A binder for this site has to satisfy two kinds of surface at once. An exposed strand offers greasy and aromatic side chains that want to be buried, while the charged groups and bare loop backbone around it lose their contacts with water on binding and need polar partners in return. Too much grease leaves the polar groups stranded, and too little gives the strand nothing to hold.

The target is a thioredoxin-like fold domain-containing protein from Chloroflexota, and the binder is an antibody Fv with a heavy chain (HC) and a light chain (LC). Every structure and every outcome here is a computational prediction; nothing was measured in the laboratory. Binder residues carry an HC or LC label, target residues are called the target's, and numbering runs sequentially along each chain rather than following an antibody scheme.

Target sequence: MNSETTAATEAAAGVAAGDTPPPPITLDIFITQHCGNCAYAHEVAADIRQRYPQIRVRLIDLQCTTEPIPEAVFATPTYLLNGRVWSLGNPSPTQIQETLATLCLH

Starting design: VH: QVQLVETGGGLVQPGGSLRLSCEASEITSSSYLDTWVRQAPGKGLEWVSLILDEGYSGLSDSLKGRFTVSRDNSKNTMNLEMNSLRAGDTAVYYCARTTKKGGRLKDVWGQGTTVTVSS VL: AIQLTQSPSSLSASVGDRVTITCQATHDILKSLNWYQQKPGKAPKLLIYDASKLQTGVPSRFSGSGFGTTFTFTISSLQPEDIATYFCHQSLDFPSIFGPGTKVEIK

The predicted pose of the binder on its target:
């Protein structure tokens, strides 16, 4: 098939199952400094960082960023999980646990 | 060019229910946002609800518990379920689709459907 | 929550006049301010998005400017078909809202 088969064989020489880590999970949170719901988004970000350390959480301030804003971001706060809209507005604690606990299984 | 058509408006007594539908003429391949916006007679425009193409939906806080928004992708239709209607819900209800493609924003509105709540 | 105001609430002008409408937001919305035209009995129509970008098919006599909290909408030479109510609309902070509108009439 290709040389990638050899690399997969070398990865299998490590831990018996799961030697290759899963791709990074990213959570991009688009905010502005002045919105009240965005203030709570900082608390959501901190909580997710603590409970799910394998997620790369970024708070992206639309007033400060030089990055292109994804076309799917129509308002703030907007939460993109792996580049797809997961929440417009802040997610509930239940939504966080149900989605992220499942996605982060090792 | 997509076209939107609202249906389901009418005269209803206070406490009654109506279901509005917004049917899109074609599928939109880019990211889009569908909204319900209402306008009471002689008044301005008031956001009611939204649905993203990916299924996420939101509703105005003052209408939670009485209104529900949903989408039927098989029929390319957005629906607004309205319960416990009050005189203050009397308005023309518009649906609109906003898309972004190549940095350009495009906005399409239906003609509206009238809801009248009176005894 | 973000509130929008518009001034004036109404105006009358002659064909060919320059017309200016101001929209103010209570909070910084960057350039996420849109302008809609609504003629009587019709749905709103988007004219300008992101403060200054003209929607396709909109005549060049319409323009917008601004950033942050203060935005201006201009009709460079008023035409009879421009009789309408004009709304500003912010779309940065959820939920999005419309301004109260400015009614434009011909003298």
């Amino acid at each position: 098939m290709n040389s990638e088969t050899t690399a997969a064989t070398e990865a299998a020489a490590g831990v018996a199952a799961g030697d290759t880590p899963p791709p990074p999970i990213t959570l991009d949170i688009f905010i502005t400094q002045h919105c009240g719901n965005c203030a709570y988004a900082h608390e959501v970000a901190a909580d997710i960082r603590q409970r799910y350390p394998q997620i790369r959480v970024r708070l992206i301030d639309l007033q400060c960023t030089t990055e292109p804003i994804p076309e799917a971001v129509f308002a703030t706060p907007t939460y993109l999980l792996n580049g797809r809209v997961w929440s417009l507005g802040n997610p509930s604690p239940t939504q966080i646990q149900e989605t992220l606990a499942t996605l982060c299984l090792h | 060019q997509v076209q939107l058509v609202e249906t389901g408006g009418g005269l209803v007594q206070p406490g009654g229910s109506l279901r509005l539908s917004c049917e899109a003429s074609e599928i939109t391949s880019s990211s889009y946002l569908d909204t319900w916006v209402r306008q009471a007679p002689g008044k301005g425009l008031e956001w009611v609800s939204l649905i993203l193409d990916e299924g996420y939906s939101g509703l105005s806080d003052s209408l939670k518990g009485r209104f529900t928004v949903s989408r039927d992708n098989s029929k390319n239709t957005m629906n607004l379920e309205m319960n416990s209607l009050r005189a203050g819900d009397t308005a023309v209800y518009y649906c609109a689709r906003t898309t972004k493609k190549g940095g350009r924003l495009k906005d399409v509105w239906g003609q509206g459907t009238t809801v009248t709540v009176s005894s | 929550a973000i509130q929008l105001t518009q001034s004036p609430s109404s105006l009358s002008a002659s064909v060919g006049d320059r017309v200016t409408i101001t929209c103010q937001a209570t909070h910084d919305i960057l350039k996420s301010l849109n302008w809609y035209q609504q003629k009587p009995g019709k749905a709103p129509k988007l004219l300008i998005y992101d403060a200054s970008k003209l929607q396709t098919g909109v005549p060049s006599r319409f323009s917008g400017s601004g950033f942050g909290t203060t935005f201006t909408f201009t009709i460079s030479s008023l035409q009879p078909e421009d009789i309408a109510t004009y709304f500003c609309h912010q779309s940065l902070d959820f939920p999005s809202i419309f301004g109260p509108g400015t009614k434009v009439e011909i003298k």

The starting design is the first template. It has no trustworthy predicted pose, so its contacts are unknown.

## HC Ser31 to Gly

Ser31 sits in the first heavy-chain loop, CDR-H1. The edit removes its small polar side chain, leaving only hydrogen. What the serine touches cannot be said without a reliable pose.

The variant is predicted to be neutral, and the template stays as it is. The glycine version has no reliable pose either, so the contacts offer no explanation.

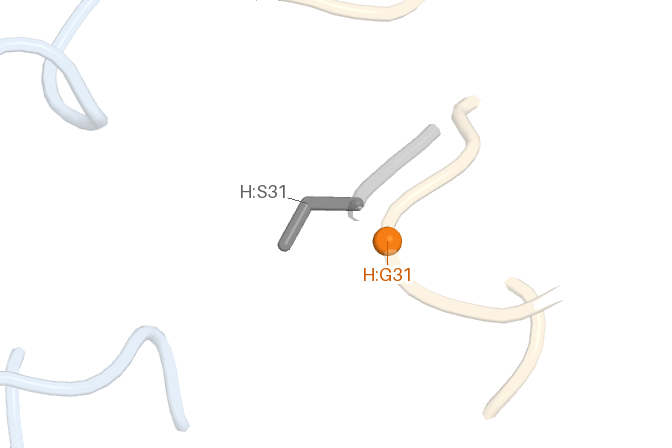
HC Ser31 to Gly, with the old side chain in gray and the new one in orange; no target residue, blue in these close-ups, is near enough to be drawn. In every panel, a dashed line is a polar contact in that particular model; the discussion ignores those that don't recur across predictions.

## HC Leu52 to Asn

Position 52 lies in CDR-H2. The edit swaps a greasy leucine for a polar asparagine of similar size, and the leucine's own contacts are again unknown.

This variant outperforms the template in silico and becomes the new one. A confident pose now appears, with Asn52 against the target's Leu88. Asparagine may suit a spot where strand and polar surroundings meet, though without an earlier pose that is only a guess.

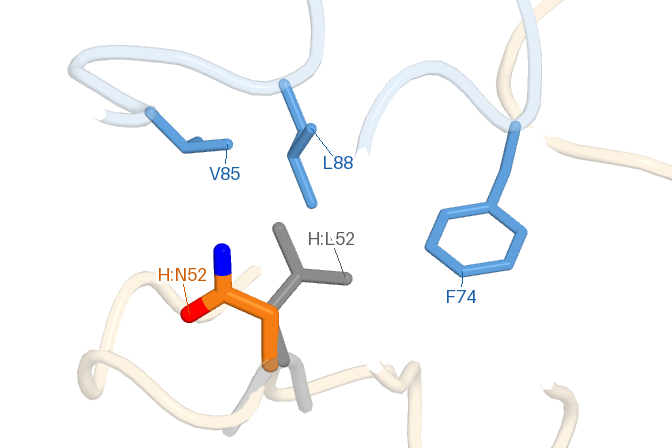
HC Leu52 to Asn, shown with the target's Phe74, Val85 and Leu88.

## HC Leu33 to Trp, LC Ser91 to Val, LC Leu92 to Thr

Three edits come together. In the template, HC Leu33 (CDR-H1) rests against the target's Phe74. In CDR-L3, LC Ser91 lightly contacts Phe74 and Ala75, while LC Leu92 covers Thr32 and pairs with Thr76 through backbone hydrogen bonds.

The variant is predicted to destabilize the complex severely, so the template stays. The confident pose is lost and no new contacts can be read. Tryptophan may be too bulky for the space leucine fills, but the three edits cannot be separated here.

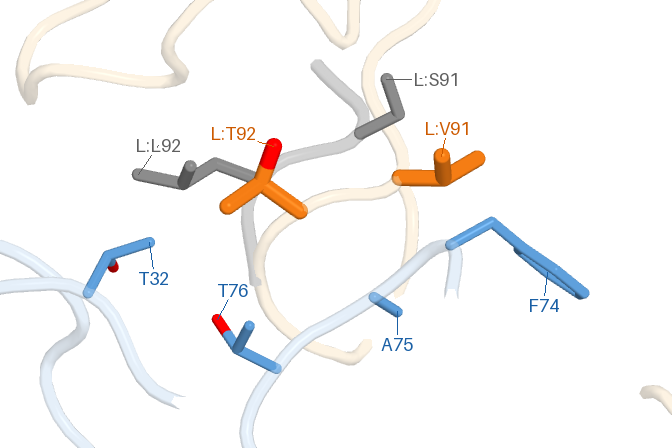
LC Leu92 to Thr and LC Ser91 to Val, shown with the target's Thr32, Phe74, Ala75 and Thr76.

## LC Leu92 to Ser

Here position 92 changes alone. Leucine's side chain lies against the target's Thr32, and its backbone hydrogen-bonds to Thr76. Serine is smaller and polar.

The variant underperforms in silico, and the template is kept. No reliable pose remains. Because this is a single edit, the loss belongs to position 92, and the likely reason is that serine is too small and polar to replace leucine's greasy cover.

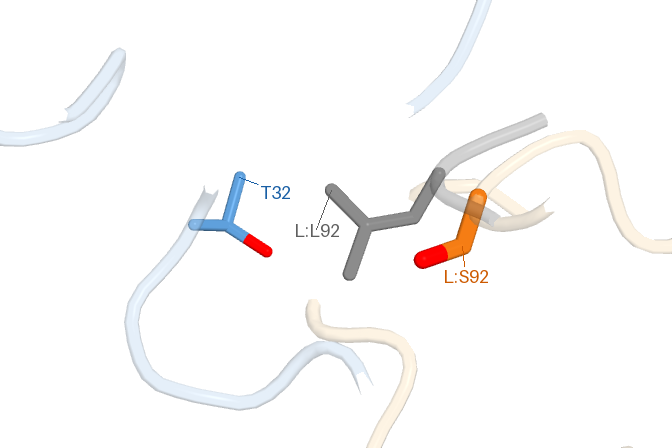
LC Leu92 to Ser, shown with the target's Thr32.

## HC Ser30 to Gln, LC Leu92 to Ser, LC Asp93 to Leu

The serine at LC 92 returns with two companions. HC Ser30, in CDR-H1, only grazes the target's Glu71. LC Asp93 lies against Cys35, and its side chain hydrogen-bonds to the backbone of Gly36. LC Leu92 has the contacts described above.

This variant, too, is predicted to destabilize the complex, and it is set aside without a confident pose. LC Leu92 to Ser is already unfavorable alone. Leucine at 93 cannot make aspartate's side-chain hydrogen bond, which may add to the harm, but its share is unknown.

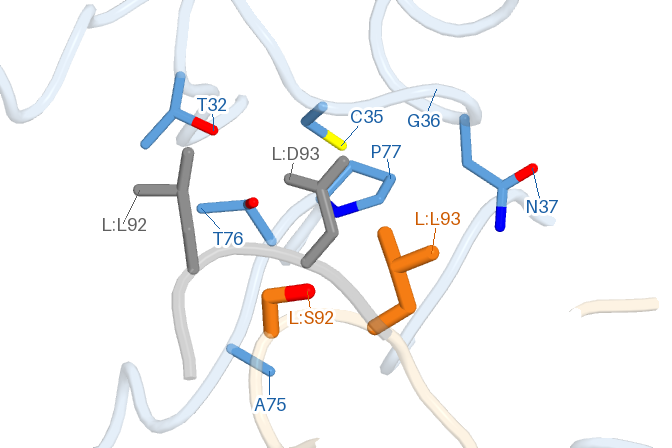
LC Asp93 to Leu and LC Leu92 to Ser, shown with target residues including Thr32, Cys35, Gly36, Asn37 and Thr76.

## HC Asn52 to Leu, LC Asp93 to Ser, LC Phe94 to Asn

One edit restores the starting leucine at HC 52, where asparagine touches the target's Leu88. LC Asp93 again contacts Cys35 and the backbone of Gly36. LC Phe94 spreads its ring over Phe74, Ala75 and Leu88, while its backbone hydrogen-bonds to Asn37.

In silico, the variant underperforms the template, which remains in place. The pose is no longer reliable. Losing the aromatic ring at 94 would plausibly uncover a greasy patch, yet any of the three edits could contribute.

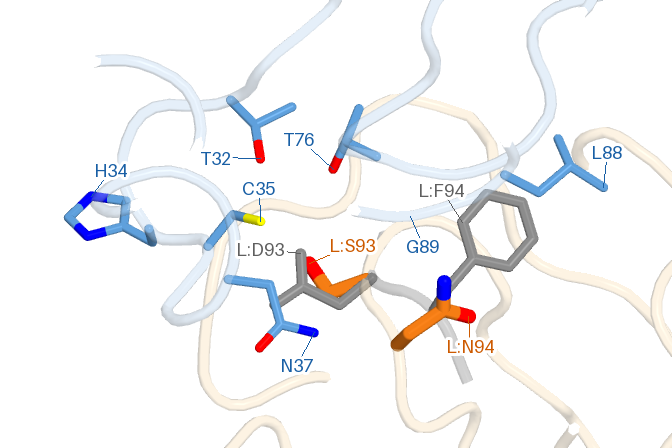
LC Phe94 to Asn and LC Asp93 to Ser, shown with target residues including His34, Cys35, Asn37 and Leu88.

## HC Tyr56 to Pro

Tyr56, in CDR-H2, lies along the target's Trp86, Ser87 and Leu88. It also hydrogen-bonds to Ser87 and, through its side chain, to the backbone of Leu88. Proline is much smaller and has no side-chain group for hydrogen bonding.

The variant is predicted to stabilize the complex and becomes the template. Pro56 touches Val85, Trp86 and Leu88. Nearby, HC Leu50 reaches Leu88, HC Asn52 reaches Val85 and HC Glu54 reaches Arg84, while LC Phe94 leaves Phe74. The smaller side chain may make room for these neighbors, offsetting the lost hydrogen bonds.

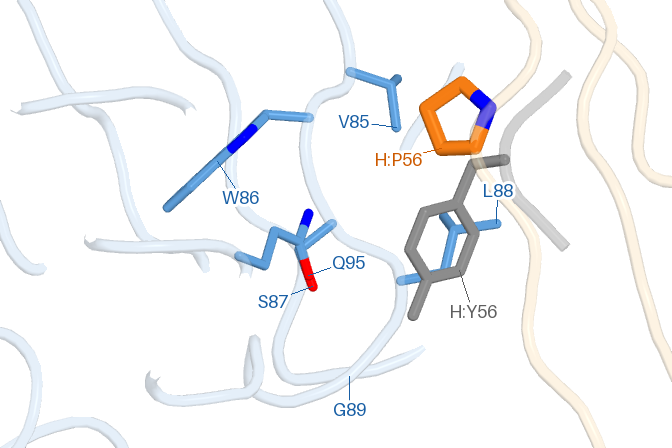
HC Tyr56 to Pro, shown with target residues including Val85, Trp86, Ser87 and Leu88.

## HC Ser31 to Ala

Position 31 is tried again, now with a readable pose. Ser31 lies against the target's Ala72, and alanine removes only its hydroxyl.

The prediction is essentially unchanged, so the edit is not carried forward. Ala31 keeps the contact with Ala72, which suggests that the hydroxyl does little there.

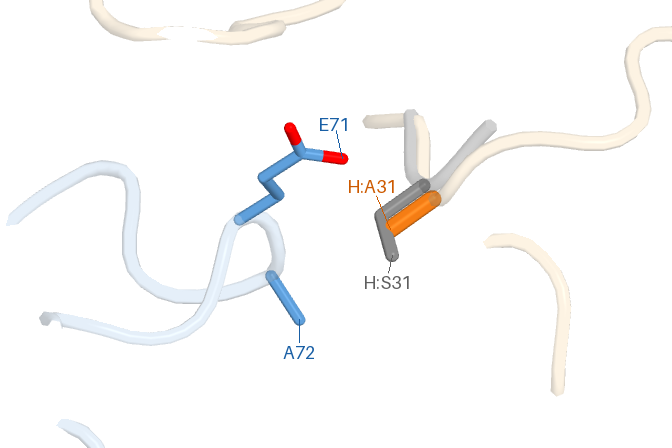
HC Ser31 to Ala, shown with the target's Glu71 and Ala72.

## HC Leu33 to Tyr, HC Glu54 to Asn, HC Lys100 to Asn

These edits touch three heavy-chain loops. Leu33 sits against the target's Phe74. Glu54, in CDR-H2, lies along Arg84 and hydrogen-bonds through its side chain to the backbone of Val85. Lys100, in CDR-H3, contacts Phe74 and hydrogen-bonds through its side chain to the backbone of Val73.

The variant is predicted to be far weaker than the template, which stays. Tyr33 still meets Phe74 and Asn54 still bonds to Val85, but contact with Arg84 is gone. Asn100 turns to the backbone of Glu71, and both HC Thr98 and LC Phe94 lose contacts. Removing glutamate's negative charge beside Arg84 is one plausible cost among several.

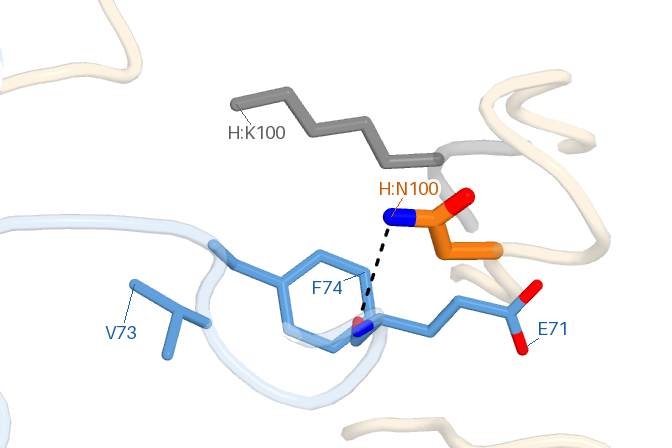
HC Lys100 to Asn, shown with the target's Glu71, Val73 and Phe74.

## HC Asp107 to Ser

Asp107 is in CDR-H3 but has no steady contact with the target. Serine removes its negative charge and shortens the side chain.

The edit makes no clear difference in silico, and the template is unchanged. Ser107 also lacks steady contact, consistent with a position outside the working interface.

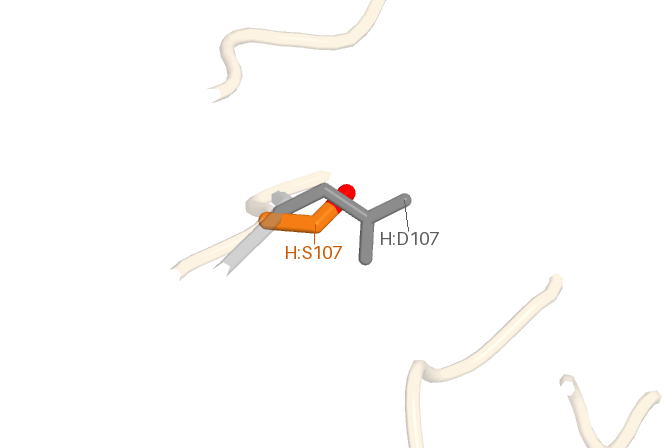
HC Asp107 to Ser, with no target residue near enough to be drawn.

## LC Phe94 to Tyr

Now Phe94 changes alone. In the current template its ring lies among the target's Ala75, Thr76, Leu88 and Gly89, and its backbone hydrogen-bonds to Asn37 and Thr76. Tyrosine keeps the ring and adds a hydroxyl.

The variant performs on a par with the template, so phenylalanine stays. Tyr94 keeps both backbone bonds and most of the packing, giving up only its contact with Thr76, while HC Ser31 gains one with Glu71. Keeping the aromatic ring probably explains the tolerance.

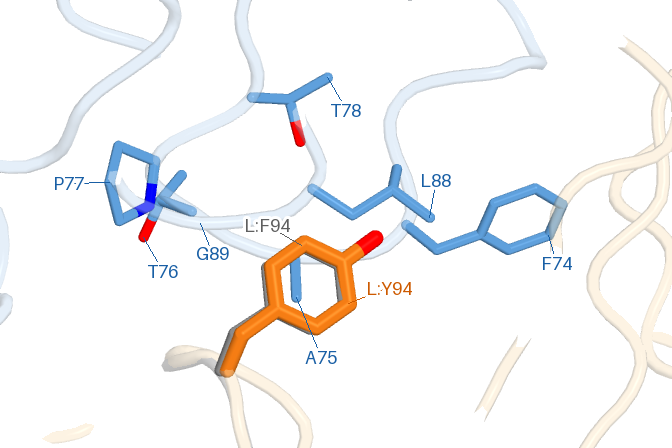
LC Phe94 to Tyr, shown with target residues including Phe74, Ala75, Thr76, Leu88 and Gly89.

## HC Ser29 to Pro, HC Ser30 to Gly, HC Gly58 to Leu

Two edits reshape CDR-H1 and one adds a greasy side chain in CDR-H2. In the template, Ser30 just brushes the target's Glu71; Ser29 and Gly58 have no steady contact.

Together the edits outperform the template in silico, and all three are carried forward. Yet Pro29 and Gly30 make no steady contact, and Leu58 meets Leu88 only faintly. The contacts do not explain the gain, and it cannot be assigned to any one edit.

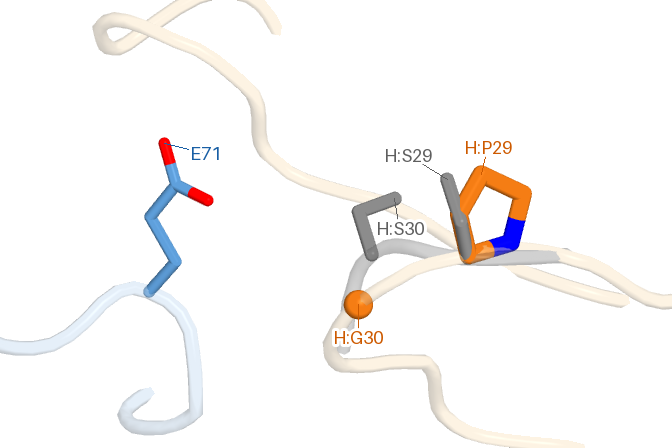
HC Ser30 to Gly and HC Ser29 to Pro, shown with the target's Glu71.

## HC Ser31 to Ile, LC Asp28 to Asn, LC Phe94 to Leu

HC Ser31 touches the target's Ala72. LC Asp28, in CDR-L1, contacts and hydrogen-bonds to His34. LC Phe94 covers Ala75 and Leu88 and keeps its backbone bonds to Asn37 and Thr76.

The combination is predicted to destabilize the complex, so the template stands. Oddly, Ile31 gains contacts with Glu71 and Phe74, Asn28 keeps its bond to His34, and Leu94 retains its backbone bonds and packing. The visible loss is HC Glu54's bond to the backbone of Val85, which does not clearly account for the result.

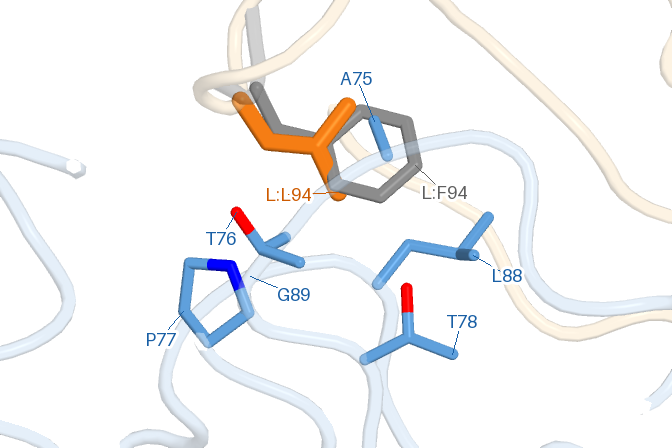
LC Phe94 to Leu, shown with target residues including Ala75, Thr76, Leu88 and Gly89.

## HC Leu58 to Phe, LC Asp28 to Leu

HC Leu58 has its faint contact with the target's Leu88, and LC Asp28 hydrogen-bonds to His34. The edits bring in a larger aromatic at one site and a greasy side chain at the other.

This variant underperforms in silico and is dropped. Phe58 touches Leu88 no more firmly than leucine does. Leu28 still lies against His34 but loses the hydrogen bond, a plausible cost of removing a polar, charged group.

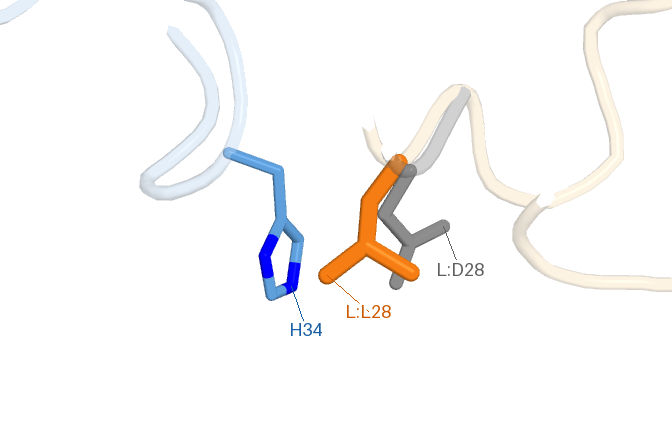
LC Asp28 to Leu, shown with the target's His34.

## HC Ser31 to Asp, HC Leu58 to Met, LC Phe94 to Thr

HC Ser31 lies against the target's Ala72, and HC Leu58 lightly meets Leu88. LC Phe94 again provides its ring against Ala75 and Leu88, plus backbone bonds to Asn37 and Thr76.

A large predicted loss follows, and the template remains. Asp31 keeps Ala72, and Met58 adds only a faint touch to Asn37. Thr94 keeps the Thr76 bond but loses Asn37, Ala75 and Leu88. The hydrogen bonds from HC Glu54 and LC Asp28 also vanish. Threonine's small side chain probably cannot replace the ring, though the other edits may contribute.

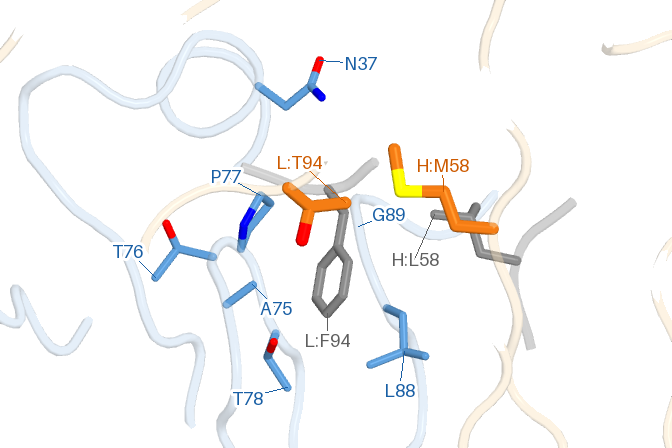
LC Phe94 to Thr and HC Leu58 to Met, shown with target residues including Asn37, Ala75, Thr76 and Leu88.

## HC Gly102 to Asn

Gly102, in CDR-H3, hydrogen-bonds through its backbone to the target's Glu71. Asparagine adds a polar side chain.

No meaningful change is predicted, and glycine stays in the template. Asn102 makes the same backbone bond, so the added side chain appears to contribute little.

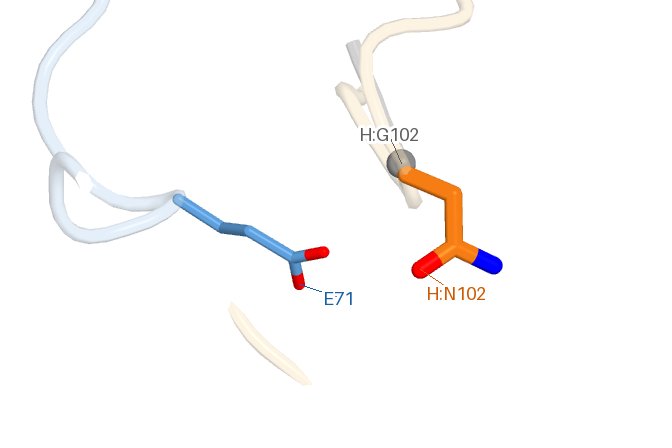
HC Gly102 to Asn, shown with the target's Glu71.

## LC Ser32 to Ala

Ser32 belongs to CDR-L1 but has no steady contact with the target. Alanine removes its hydroxyl.

The variant matches the template in silico, and serine is kept. Ala32 has no steady contact either, in line with a residue that does not take part directly.

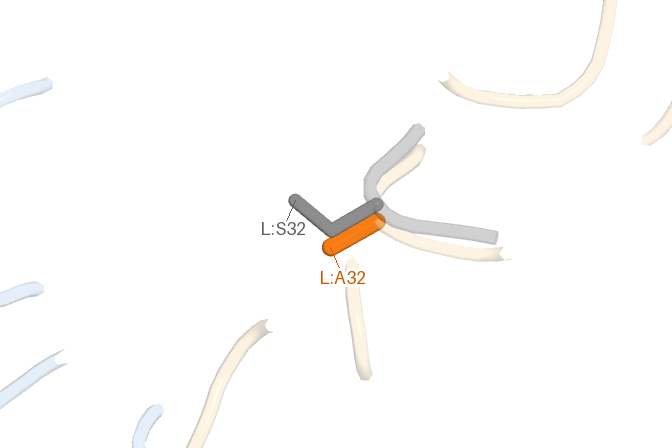
LC Ser32 to Ala, with no target residue near enough to be drawn.

## HC Gly102 to Asn, LC Pro95 to Asn

The asparagine at HC 102 returns, joined by an edit in CDR-L3. HC Gly102 has its backbone bond to the target's Glu71; LC Pro95 has no steady contact.

The pair is predicted to stabilize the complex, and both edits enter the template. Asn102 keeps its bond and Asn95 remains without steady contact. LC Leu30 gains Thr32 and LC Phe94 gains Thr76, while HC Leu50, LC Leu92 and LC Asp93 each lose a contact. Since HC Gly102 to Asn is neutral alone, the gain seems to need LC Pro95 to Asn, alone or in combination; the contacts do not show why.

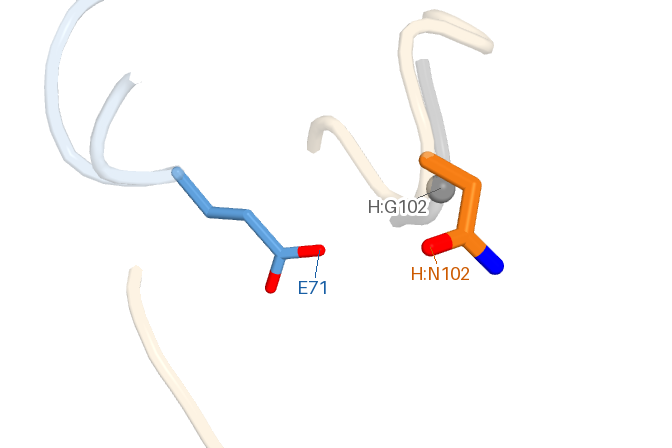
HC Gly102 to Asn, shown with the target's Glu71.

## What this target wants from a binder

This last variant is the best design overall. It is predicted to bind far better than the starting design, with a confident modelled interface.

Final design: VH: QVQLVETGGGLVQPGGSLRLSCEASEITPGSYLDTWVRQAPGKGLEWVSLINDEGPSLLSDSLKGRFTVSRDNSKNTMNLEMNSLRAGDTAVYYCARTTKKNGRLKDVWGQGTTVTVSS VL: AIQLTQSPSSLSASVGDRVTITCQATHDILKSLNWYQQKPGKAPKLLIYDASKLQTGVPSRFSGSGFGTTFTFTISSLQPEDIATYFCHQSLDFNSIFGPGTKVEIK

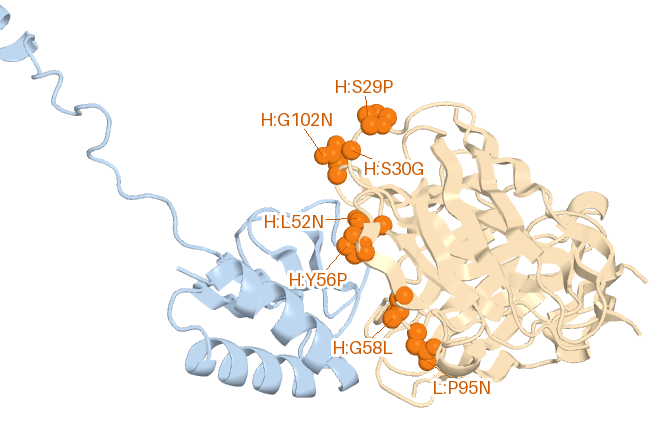
The whole final complex, with the target in pale blue, the binder in pale orange and the side chains that differ from the start as orange spheres.

The predictions favor a greasy center with polar contacts around it. LC 92 wants leucine: serine alone is unfavorable. LC 94 favors an aromatic ring, since tyrosine matches phenylalanine, while asparagine, leucine and threonine appear only in losing combinations. Leucine at HC 33 meets the target's Phe74; tryptophan and tyrosine both occur in sharply worse groups, so larger rings there are a risk, not a proven fault.

In CDR-H2, the predictions favor asparagine at HC 52 and compact proline at HC 56. Glutamate at HC 54 is well matched to the target's Arg84, with which it forms a salt bridge in the final model. In CDR-H3, Lys100 reaches the backbone of Val73, and Lys101, never varied, pairs with Glu71. On the light chain, aspartates at 28 and 93 offer polar contacts to His34 and Asn37. Replacing Glu54, Lys100 or either aspartate coincides with losses, but always alongside other edits.

HC 31 tolerates small residues; isoleucine and aspartate there appear only in losing groups. The main things to avoid are trimming the greasy light-chain contacts and giving up charged or polar partners at the rim.